Biochemist: The target is a DUF4878 domain-containing protein from Bacillales: MKRLVTVLLGTIWLAGCGSSGPAVEELDRVPREVEEAIETEHSLQMIDNGTASYLVFRTYLSVKPEFETRGSTLIIDLKEAPPKSDQIKTHVYKVETDWKLDTIETRINGEPAPFAVITSI

The starting nanobody, numbered sequentially rather than by an antibody scheme, is: QVQLQESGGGLVQAGGSLRLSCAASRSISSFSAMNWYRQPPGMQRELVATILNGGDTDYADSVKGRFTISRDRARNTVYLQMNSLKPEDTGVYYCNAYSPYGGVGLSEEYWGQGTQVTVSS

A model of the two together, with the target as the first chain:
């Protein structure tokens, strides 16, 4: 039903300050415990350390991530671009999940791409 | 399994042209990228040209302005038009199909057998 309603608006009003969709950041340096948990046979993996989720995507192609929040769902769309080298690069995106995410959904060029592996560390 | 079959190689004088073709046994739209690589005599294989599923292209600096990658989706074929050929363009040219996410979280990559291009001075 589309009667998401007066109560939600009131709640949003109170929580609207500084909110803060989750920040998504591509890391130049990956924390050691995250790096050790990467399973290189999989192209798309999620690693969760209790305070953040790390999206790991391994590809020869360049990647331009786009993200959007819909309610408590973060949508991460990995847009592929021409490669800059012939070597696989491991892209790691840190997602801070501290306030109101229920779900992270991943897409590649707009198409749903569920994680092959989800690891808690 | 996916088969890629190159054709169109041969011997050509410097300054001449060749058109390579790569016929794929699966829809070329099912891959993130279709690529042409080449391996010059005694050297490592190098990326020459890329066409992404969305149509974006990119080229090695050494071939920009002389080579054009294109495709015919209806015929499941990718082409490399090579103009103003030079002796340093000599090598085995390989078709490559790549997708970092193959639907179960594993990357997929396929290579053709290669076609010889020889450019005489």
């Amino acid at each position: 039903m589309k009667r998401l309603v007066t109560v939600l608006l009131g709640t949003i009003w109170l929580a609207g300050c500084g909110s803060s969709g989750p920040a998504v950041e591509e890391l130049d340096r990956v924390p050691r415990e995250v790096e050790e948990a990467i399973e290189t046979e999989h192209s798309l993996q999620m690693i969760d350390n209790g305070t953040a989720s790390y999206l790991v995507f391994r590809t020869y192609l360049s990647v331009k991530p786009e993200f959007e929040t819909r309610g408590s769902t973060l949508i991460i769309d990995l847009k592929e671009a021409p490669p800059k080298s012939d070597q696989i690069k491991t892209h790691v995106y840190k997602v801070e999940t501290d306030w109101k995410l229920d779900t992270i959904e991943t897409r590649i060029n707009g198409e749903p791409a569920p994680f092959a592996v989800i690891t808690s560390i | 399994q996916v088969q890629l079959q190159e054709s169109g190689g041969g011997l050509v004088q410097a300054g001449g042209s060749l058109r390579l073709s790569c016929a794929a046994s699966r829809s070329i739209s099912s891959f993130s990228a279709m690529n042409w690589y080449r391996q010059p005599p005694g050297m490592q294989r190098e990326l020459v040209a890329t066409i992404l599923n969305g149509g974006d292209t990119d080229y090695a600096d050494s071939v920009k302005g002389r080579f054009t990658i294109s495709r015919d989706r209806a015929r499941n074929t990718v082409y490399l038009q090579m103009n103003s050929l030079k002796p340093e363009d000599t090598g085995v040219y390989y078709c490559n199909a790549y997708s970092p996410y193959g639907g179960v979280g594993l990357s997929e990559e396929y290579w053709g057998q290669g076609t010889q291009v020889t450019v005489s001075s």

Structural biologist: Every structure and change in binding here is predicted, not measured.

Biochemist: Would ordering serine 32 to leucine, valine 104 to glycine and glycine 105 to proline give me a better binder?

Structural biologist: No, a far worse one is predicted, so the starting design stays the parent. There, binder Ser32 hydrogen-bonds to target Glu80, Val104 grazes target Ala116, and Gly105 bonds through its backbone to target Ser43. The variant has no reliable pose. Proline may constrain the CDR3 loop, but this step isolates no single replacement.

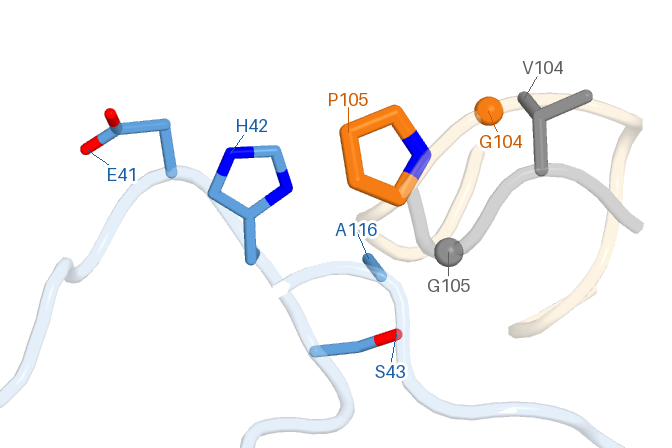
Glycine 105 to proline and valine 104 to glycine, overlaid on the parent's pose, with old side chains gray, new ones orange, and target Ser43, Ala116 and neighbours blue. Each close-up shows one of several predicted models, with close polar atoms joined by dashes; the text follows the consensus of the predictions, so the two can differ.

Biochemist: What affinity change is expected for asparagine 35 to isoleucine?

Structural biologist: An increase, making this the parent. In CDR1, Asn35 has no stable target contact, while isoleucine brushes target Tyr60 and Pro83. Binder Tyr37, Leu47 and Thr50 also gain packing against target Asp86, Pro83 and Pro82, respectively. A nonpolar side chain probably suits the neighbouring rings better than an amide.

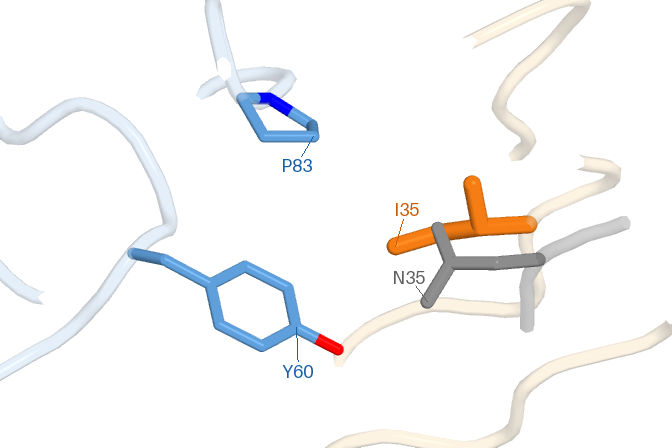
Asparagine 35 to isoleucine, with target Tyr60 and Pro83.

Biochemist: Is affinity gained or lost with leucine 52 to phenylalanine, tyrosine 98 to glutamate, proline 100 to asparagine and leucine 106 to valine?

Structural biologist: A large loss is predicted, and the parent stays. Its Leu52 rests on target Ala81 and Pro82, Tyr98 on target Tyr60 and Leu61, and Pro100 on target Phe57, Thr59, Leu61 and Glu80. Its Leu106 makes only glancing contact. The variant cannot be placed confidently, but polar replacements at 98 and 100 may suit that largely nonpolar surface poorly.

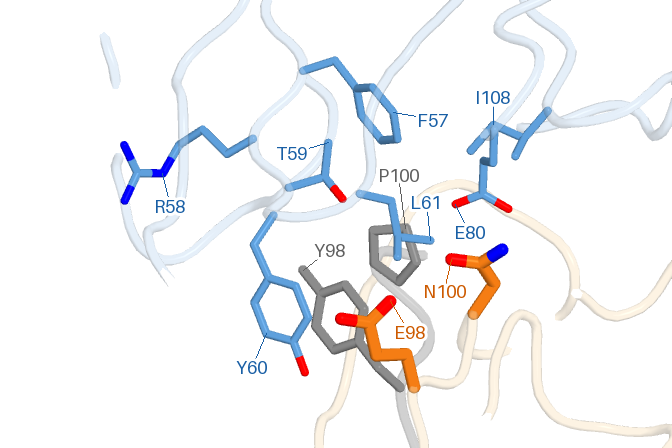
Proline 100 to asparagine and tyrosine 98 to glutamate, overlaid on the parent's pose beside target Phe57, Tyr60 and Leu61.

Biochemist: How would you classify serine 32 to glycine, tyrosine 101 to tryptophan and glutamate 109 to aspartate?

Structural biologist: Detrimental to predicted affinity, so they are dropped. Binder Gly32 loses the hydrogen bond to target Glu80. Trp101 keeps tyrosine's packing on target Leu44, Ile108 and Ala113, but not its bond to the target's Pro114 backbone. Asp109 preserves the contacts with target Tyr60. Either lost bond could matter.

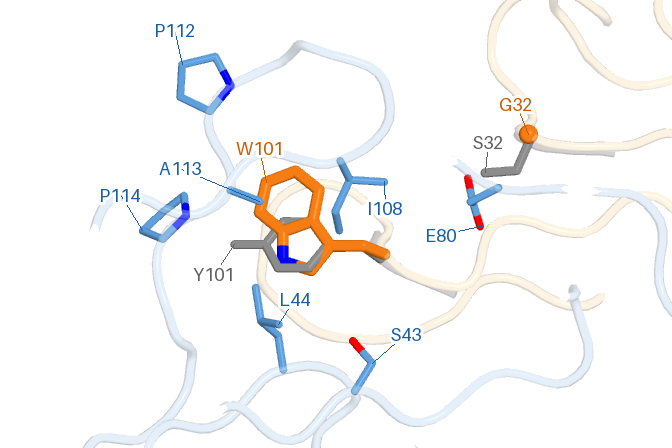
Tyrosine 101 to tryptophan and serine 32 to glycine, with target Leu44, Glu80, Ile108 and Pro114.

Biochemist: Do valine 104 to glycine, glycine 105 to arginine and leucine 106 to valine improve binding?

Structural biologist: Yes, a modelled improvement, and all are carried forward. Binder Arg105 trades glycine's bonds to target Ser43 for packing on target Pro114 and Ala116 and a hydrogen bond to the target's Phe115 backbone. Gly104 has no persistent contact, Val106 skims target Glu41 and His42, and Ile35 settles against target Tyr60. Arginine's reach may help, though the credit cannot be divided.

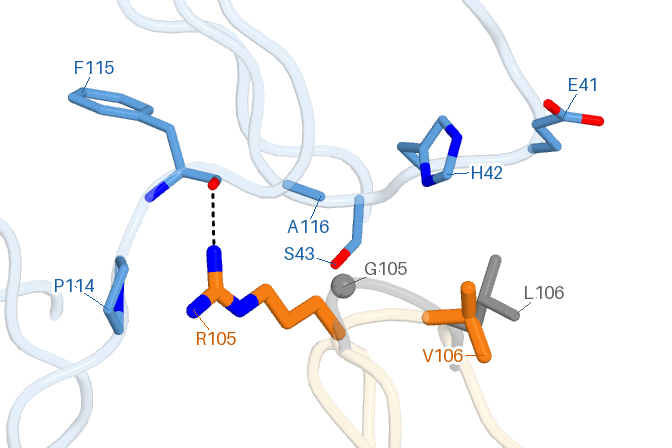
Glycine 105 to arginine and leucine 106 to valine, with target His42, Pro114, Phe115 and Ala116.

Biochemist: What do threonine 50 to glutamine, tyrosine 98 to asparagine and tyrosine 101 to aspartate do to the complex?

Structural biologist: They are predicted to weaken it greatly, so the parent stands. Its Thr50 lies against target Pro82 and Pro83, while its two tyrosines bond to target backbone and cover target residues including Tyr60, Leu61, Leu44 and Ile108. No trustworthy pose emerges for the variant. Small polar side chains probably cannot replace that aromatic packing.

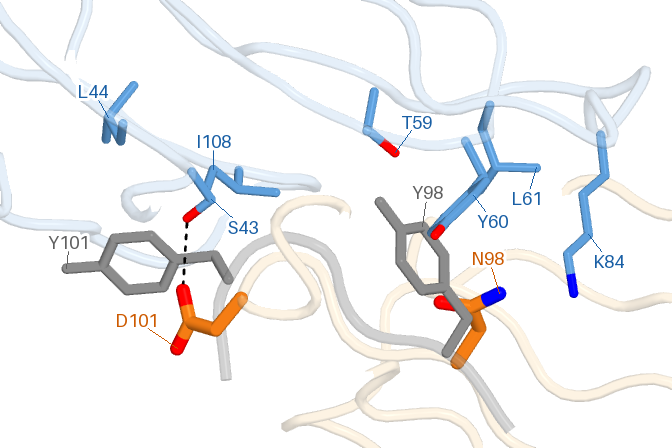
Tyrosine 101 to aspartate and tyrosine 98 to asparagine, with target Leu44, Tyr60, Leu61 and Ile108.

Biochemist: Would serine 32 to isoleucine, aspartate 56 to glutamate, glycine 102 to tryptophan and glutamate 109 to glutamine give me a better binder?

Structural biologist: Yes, by prediction, and it becomes the parent. Binder Ile32 exchanges a hydrogen bond to target Glu80 for hydrophobic contact with target Leu61. The longer Glu56, in CDR2, reaches target Pro82. Gln109 still leans on target Tyr60, but its hydrogen bond moves from there to the target's Asp86 backbone, which binder Tyr37 now bonds to as well. Position 102 has no lasting contact either way. The pose shifts and some contacts elsewhere disappear, so the gain may reflect the whole rearrangement.

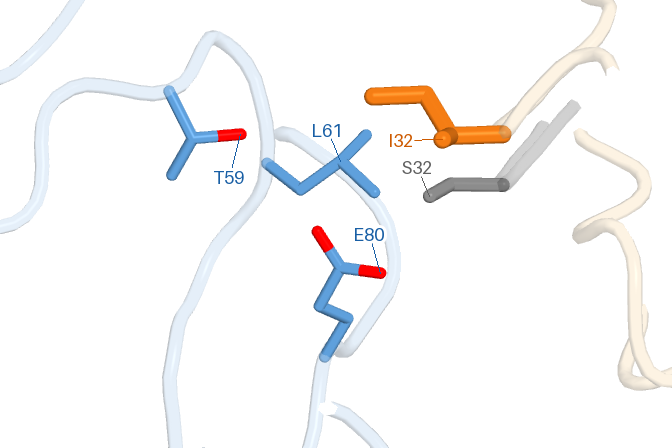
Serine 32 to isoleucine, with target Thr59, Leu61 and Glu80.

Biochemist: What affinity change is expected for tyrosine 98 to tryptophan?

Structural biologist: A decrease, so binder Tyr98 stays. Tryptophan keeps the contact with target Tyr60 and adds target Ile88. However, binder Ile35 and Leu47 leave target Pro83, and Tyr37 switches its hydrogen bond from target Asp86 to Tyr60. The larger ring seems to unsettle the neighbouring contacts.

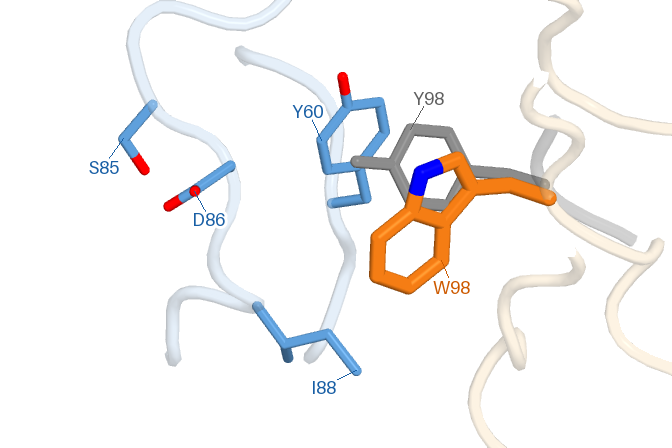
Tyrosine 98 to tryptophan, with target Tyr60, Asp86 and Ile88.

Biochemist: Does serine 107 to alanine gain or lose affinity?

Structural biologist: It gains predicted affinity and is carried forward. Binder Ser107 sits against target Tyr60, which alanine hardly reaches, while neighbouring Val106 picks up target Arg58. Removing the hydroxyl may let CDR3 settle better, though the contacts explain this only partly.

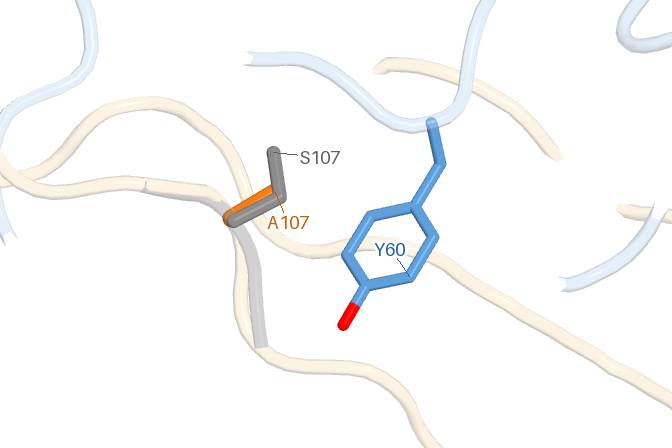
Serine 107 to alanine, with target Tyr60.

Biochemist: Is combining isoleucine 35 to phenylalanine, tyrosine 98 to serine and tyrosine 101 to arginine enhancing, neutral or detrimental?

Structural biologist: Strongly detrimental in the prediction, leaving the parent unchanged. Its Tyr101 now nestles among target Ser43, Phe57, Thr59, Glu80 and Ile108, hydrogen-bonding to Thr59 and Glu80. Arginine keeps much of that and forms a salt bridge with Glu80. Phe35 retains target Pro83, but Ser98 loses target Tyr60, and binder Leu52 and Glu56 leave target Pro82. The salt bridge apparently cannot offset the lost packing.

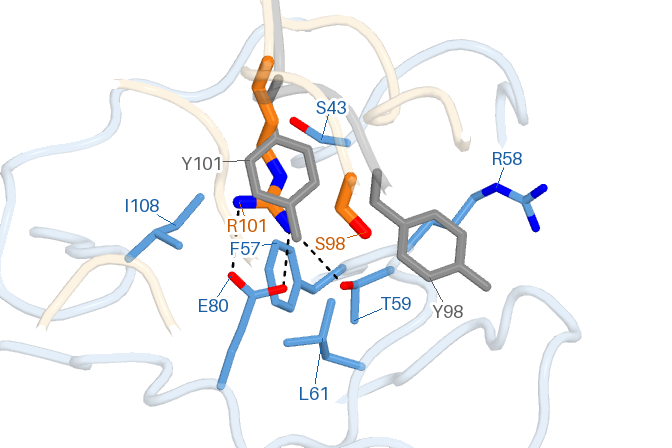
Tyrosine 101 to arginine and tyrosine 98 to serine, with target Phe57, Thr59, Leu61 and Glu80.

Biochemist: Is a step with isoleucine 32 to leucine, asparagine 53 to serine, arginine 105 to isoleucine and valine 106 to leucine an improvement?

Structural biologist: No, a large computed regression, and none is kept. The parent's Ile32 meets target Leu61, and its Val106 pairs backbones with target Glu41 while also contacting target His42, Arg58 and Ile88. Its Arg105 now only grazes the target, and its Asn53 has no firm contact. Leucine's different branching may fit poorly, but without a dependable pose the cause is unclear.

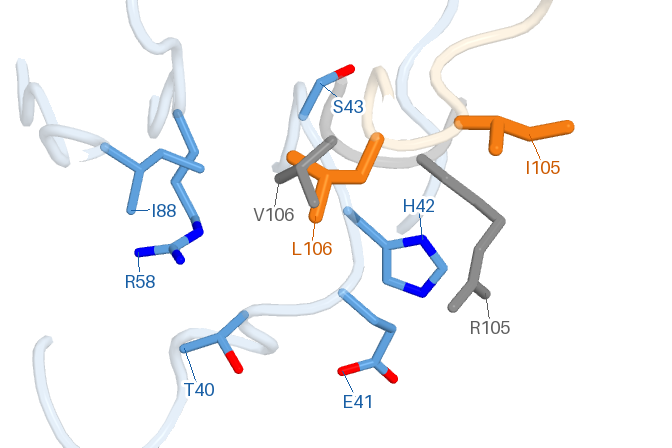
Valine 106 to leucine and arginine 105 to isoleucine, with target Glu41, His42, Arg58 and Ile88.

Biochemist: What does tyrosine 101 to histidine do to the strength of the complex?

Structural biologist: It weakens it in the model, so tyrosine stays. Histidine retains most of the packing and the bond to target Glu80, but loses the bond to target Thr59. Binder Val106 also leaves target Arg58. The shorter side chain probably cannot reach both polar partners as tyrosine does.

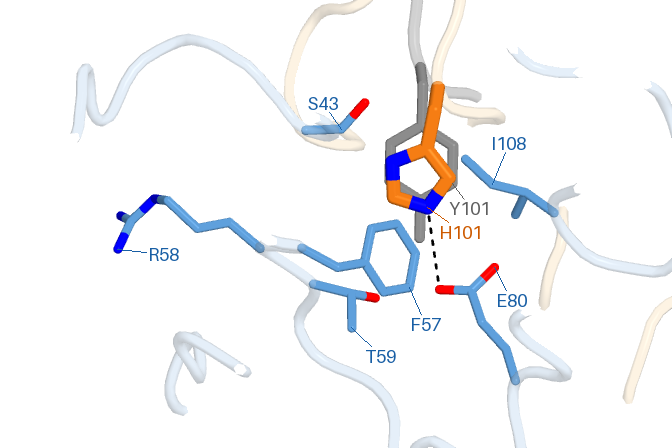
Tyrosine 101 to histidine, with target Phe57, Thr59 and Glu80.

Biochemist: Would ordering arginine 105 to threonine, valine 106 to proline, alanine 107 to asparagine and glutamine 109 to proline get me a better binder?

Structural biologist: No, a much worse one is expected, and the parent remains. Binder Pro106, lacking an amide hydrogen, loses the backbone bond to target Glu41, along with packing on target Arg58 and Ile88. Pro109 loses the bond to target Asp86, while positions 105 and 107 stay marginal. Binder Tyr37 and Tyr101 also lose hydrogen bonds, although Arg45 gains a salt bridge to target Asp86. The prolines plausibly distort CDR3.

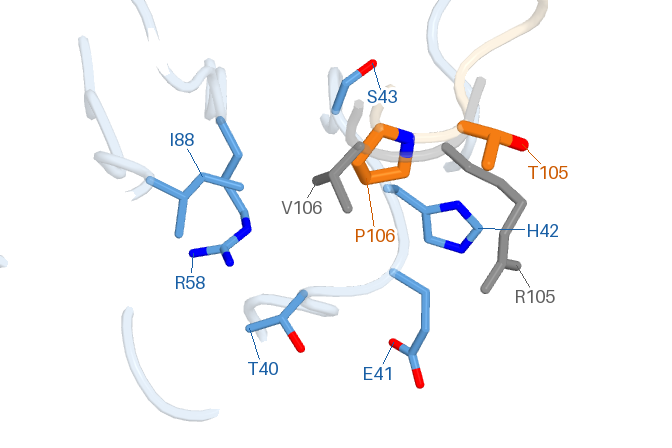
Valine 106 to proline and arginine 105 to threonine, with target Glu41, Ser43, Arg58 and Ile88.

Biochemist: What affinity change is expected from isoleucine 35 to histidine, tyrosine 98 to leucine, glycine 104 to asparagine and arginine 105 to asparagine?

Structural biologist: A decrease, so this step is set aside. Local contacts do not explain it: His35 keeps target Pro83, Leu98 keeps target Tyr60, Asn104 preserves the backbone bonds that Gly104 now makes to target Ser43, and Asn105 adds a bond to target His42. The cost may lie elsewhere, as binder Tyr37 loses its bond to target Asp86, and binder Tyr101 and Val106 lose some packing.

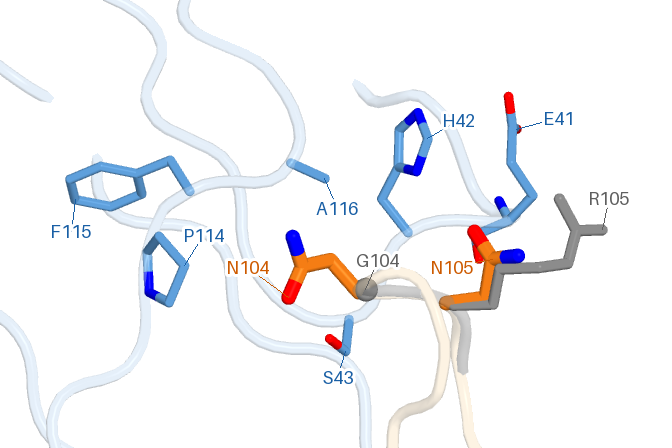
Glycine 104 to asparagine and arginine 105 to asparagine, with target His42, Ser43 and Ala116.

Biochemist: Does tyrosine 101 to glutamate gain or lose affinity against the parent?

Structural biologist: It loses a great deal of predicted affinity and is dropped. Glutamate still touches target Ser43 and Phe57, but gives up tyrosine's hydrogen bonds and puts a negative charge beside target Glu80. Repulsion and lost ring packing probably both contribute. Binder Tyr37 and Gln109 also lose their bonds to target Asp86.

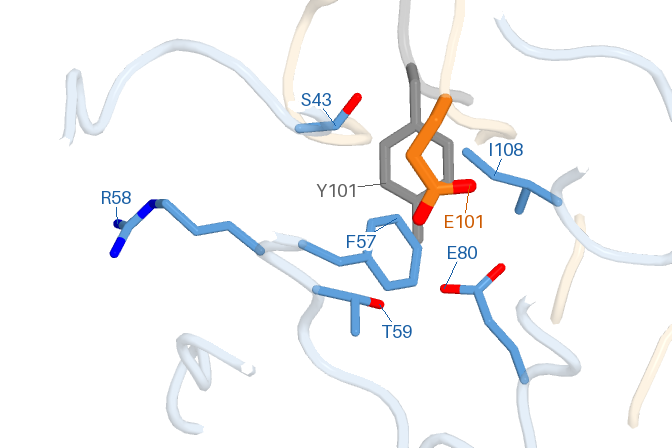
Tyrosine 101 to glutamate, with target Ser43, Phe57 and Glu80.

Biochemist: How would you classify threonine 50 to methionine, tyrosine 101 to phenylalanine, arginine 105 to histidine and alanine 107 to phenylalanine?

Structural biologist: Highly detrimental to modelled affinity, so the parent holds. Binder Phe101 lacks the hydroxyl for bonding to target Thr59 and Glu80. Extra bulk might also crowd target Pro82, where binder Thr50 sits, or target Tyr60, which Ala107 brushes. The parent's Arg105 has little contact to lose. With no convincing pose, these remain possibilities.

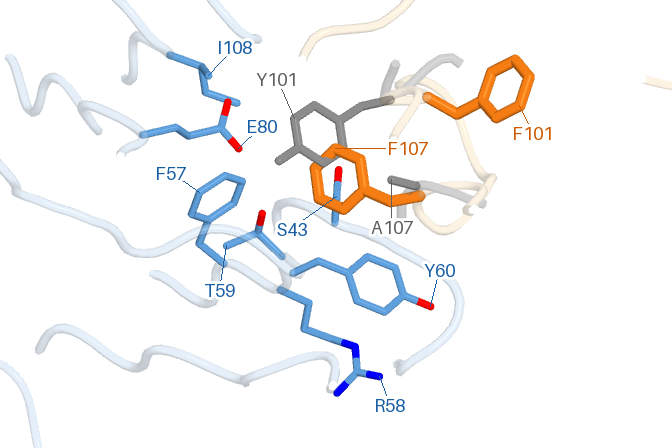
Tyrosine 101 to phenylalanine and alanine 107 to phenylalanine, with target Thr59, Tyr60 and Glu80.

Biochemist: Which design comes out best overall?

Structural biologist: The parent formed by serine 107 to alanine. It carries Ile32, Ile35, Glu56, Trp102, Gly104, Arg105, Val106, Ala107 and Gln109, and is predicted to bind far better than the start, with a confidently modelled interface: QVQLQESGGGLVQAGGSLRLSCAASRSISSFIAMIWYRQPPGMQRELVATILNGGETDYADSVKGRFTISRDRARNTVYLQMNSLKPEDTGVYYCNAYSPYWGGRVAEQYWGQGTQVTVSS

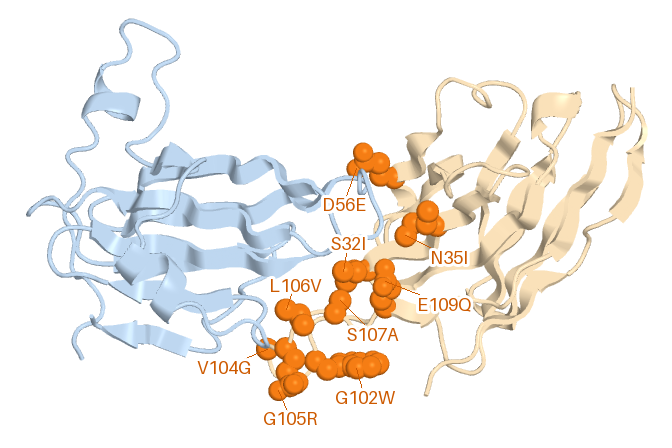
The final complex, with the target pale blue, the binder pale orange and side chains that differ from the start as orange spheres.

Biochemist: What does this target want from a binder?

Structural biologist: The predictions favor tyrosine at binder position 101, with a ring against target Phe57 and Ile108 and a hydroxyl for target Thr59 and Glu80. They also favor Tyr98 against target Tyr60, and a CDR3 backbone able to bond from Gly104 and Val106 to target Ser43 and Glu41, with a small alanine at binder position 107.

Around that core, they favor aliphatic side chains at binder positions 32 and 35, facing target Leu61 and Pro83. CDR2 covers target Pro82, and binder Tyr37 and Gln109 hydrogen-bond to the target's Asp86 backbone.

Single replacements argue against glutamate or histidine at 101 and tryptophan at 98. Combined replacements warn, less directly, against small or charged polar residues at 98 and prolines at 105, 106 or 109.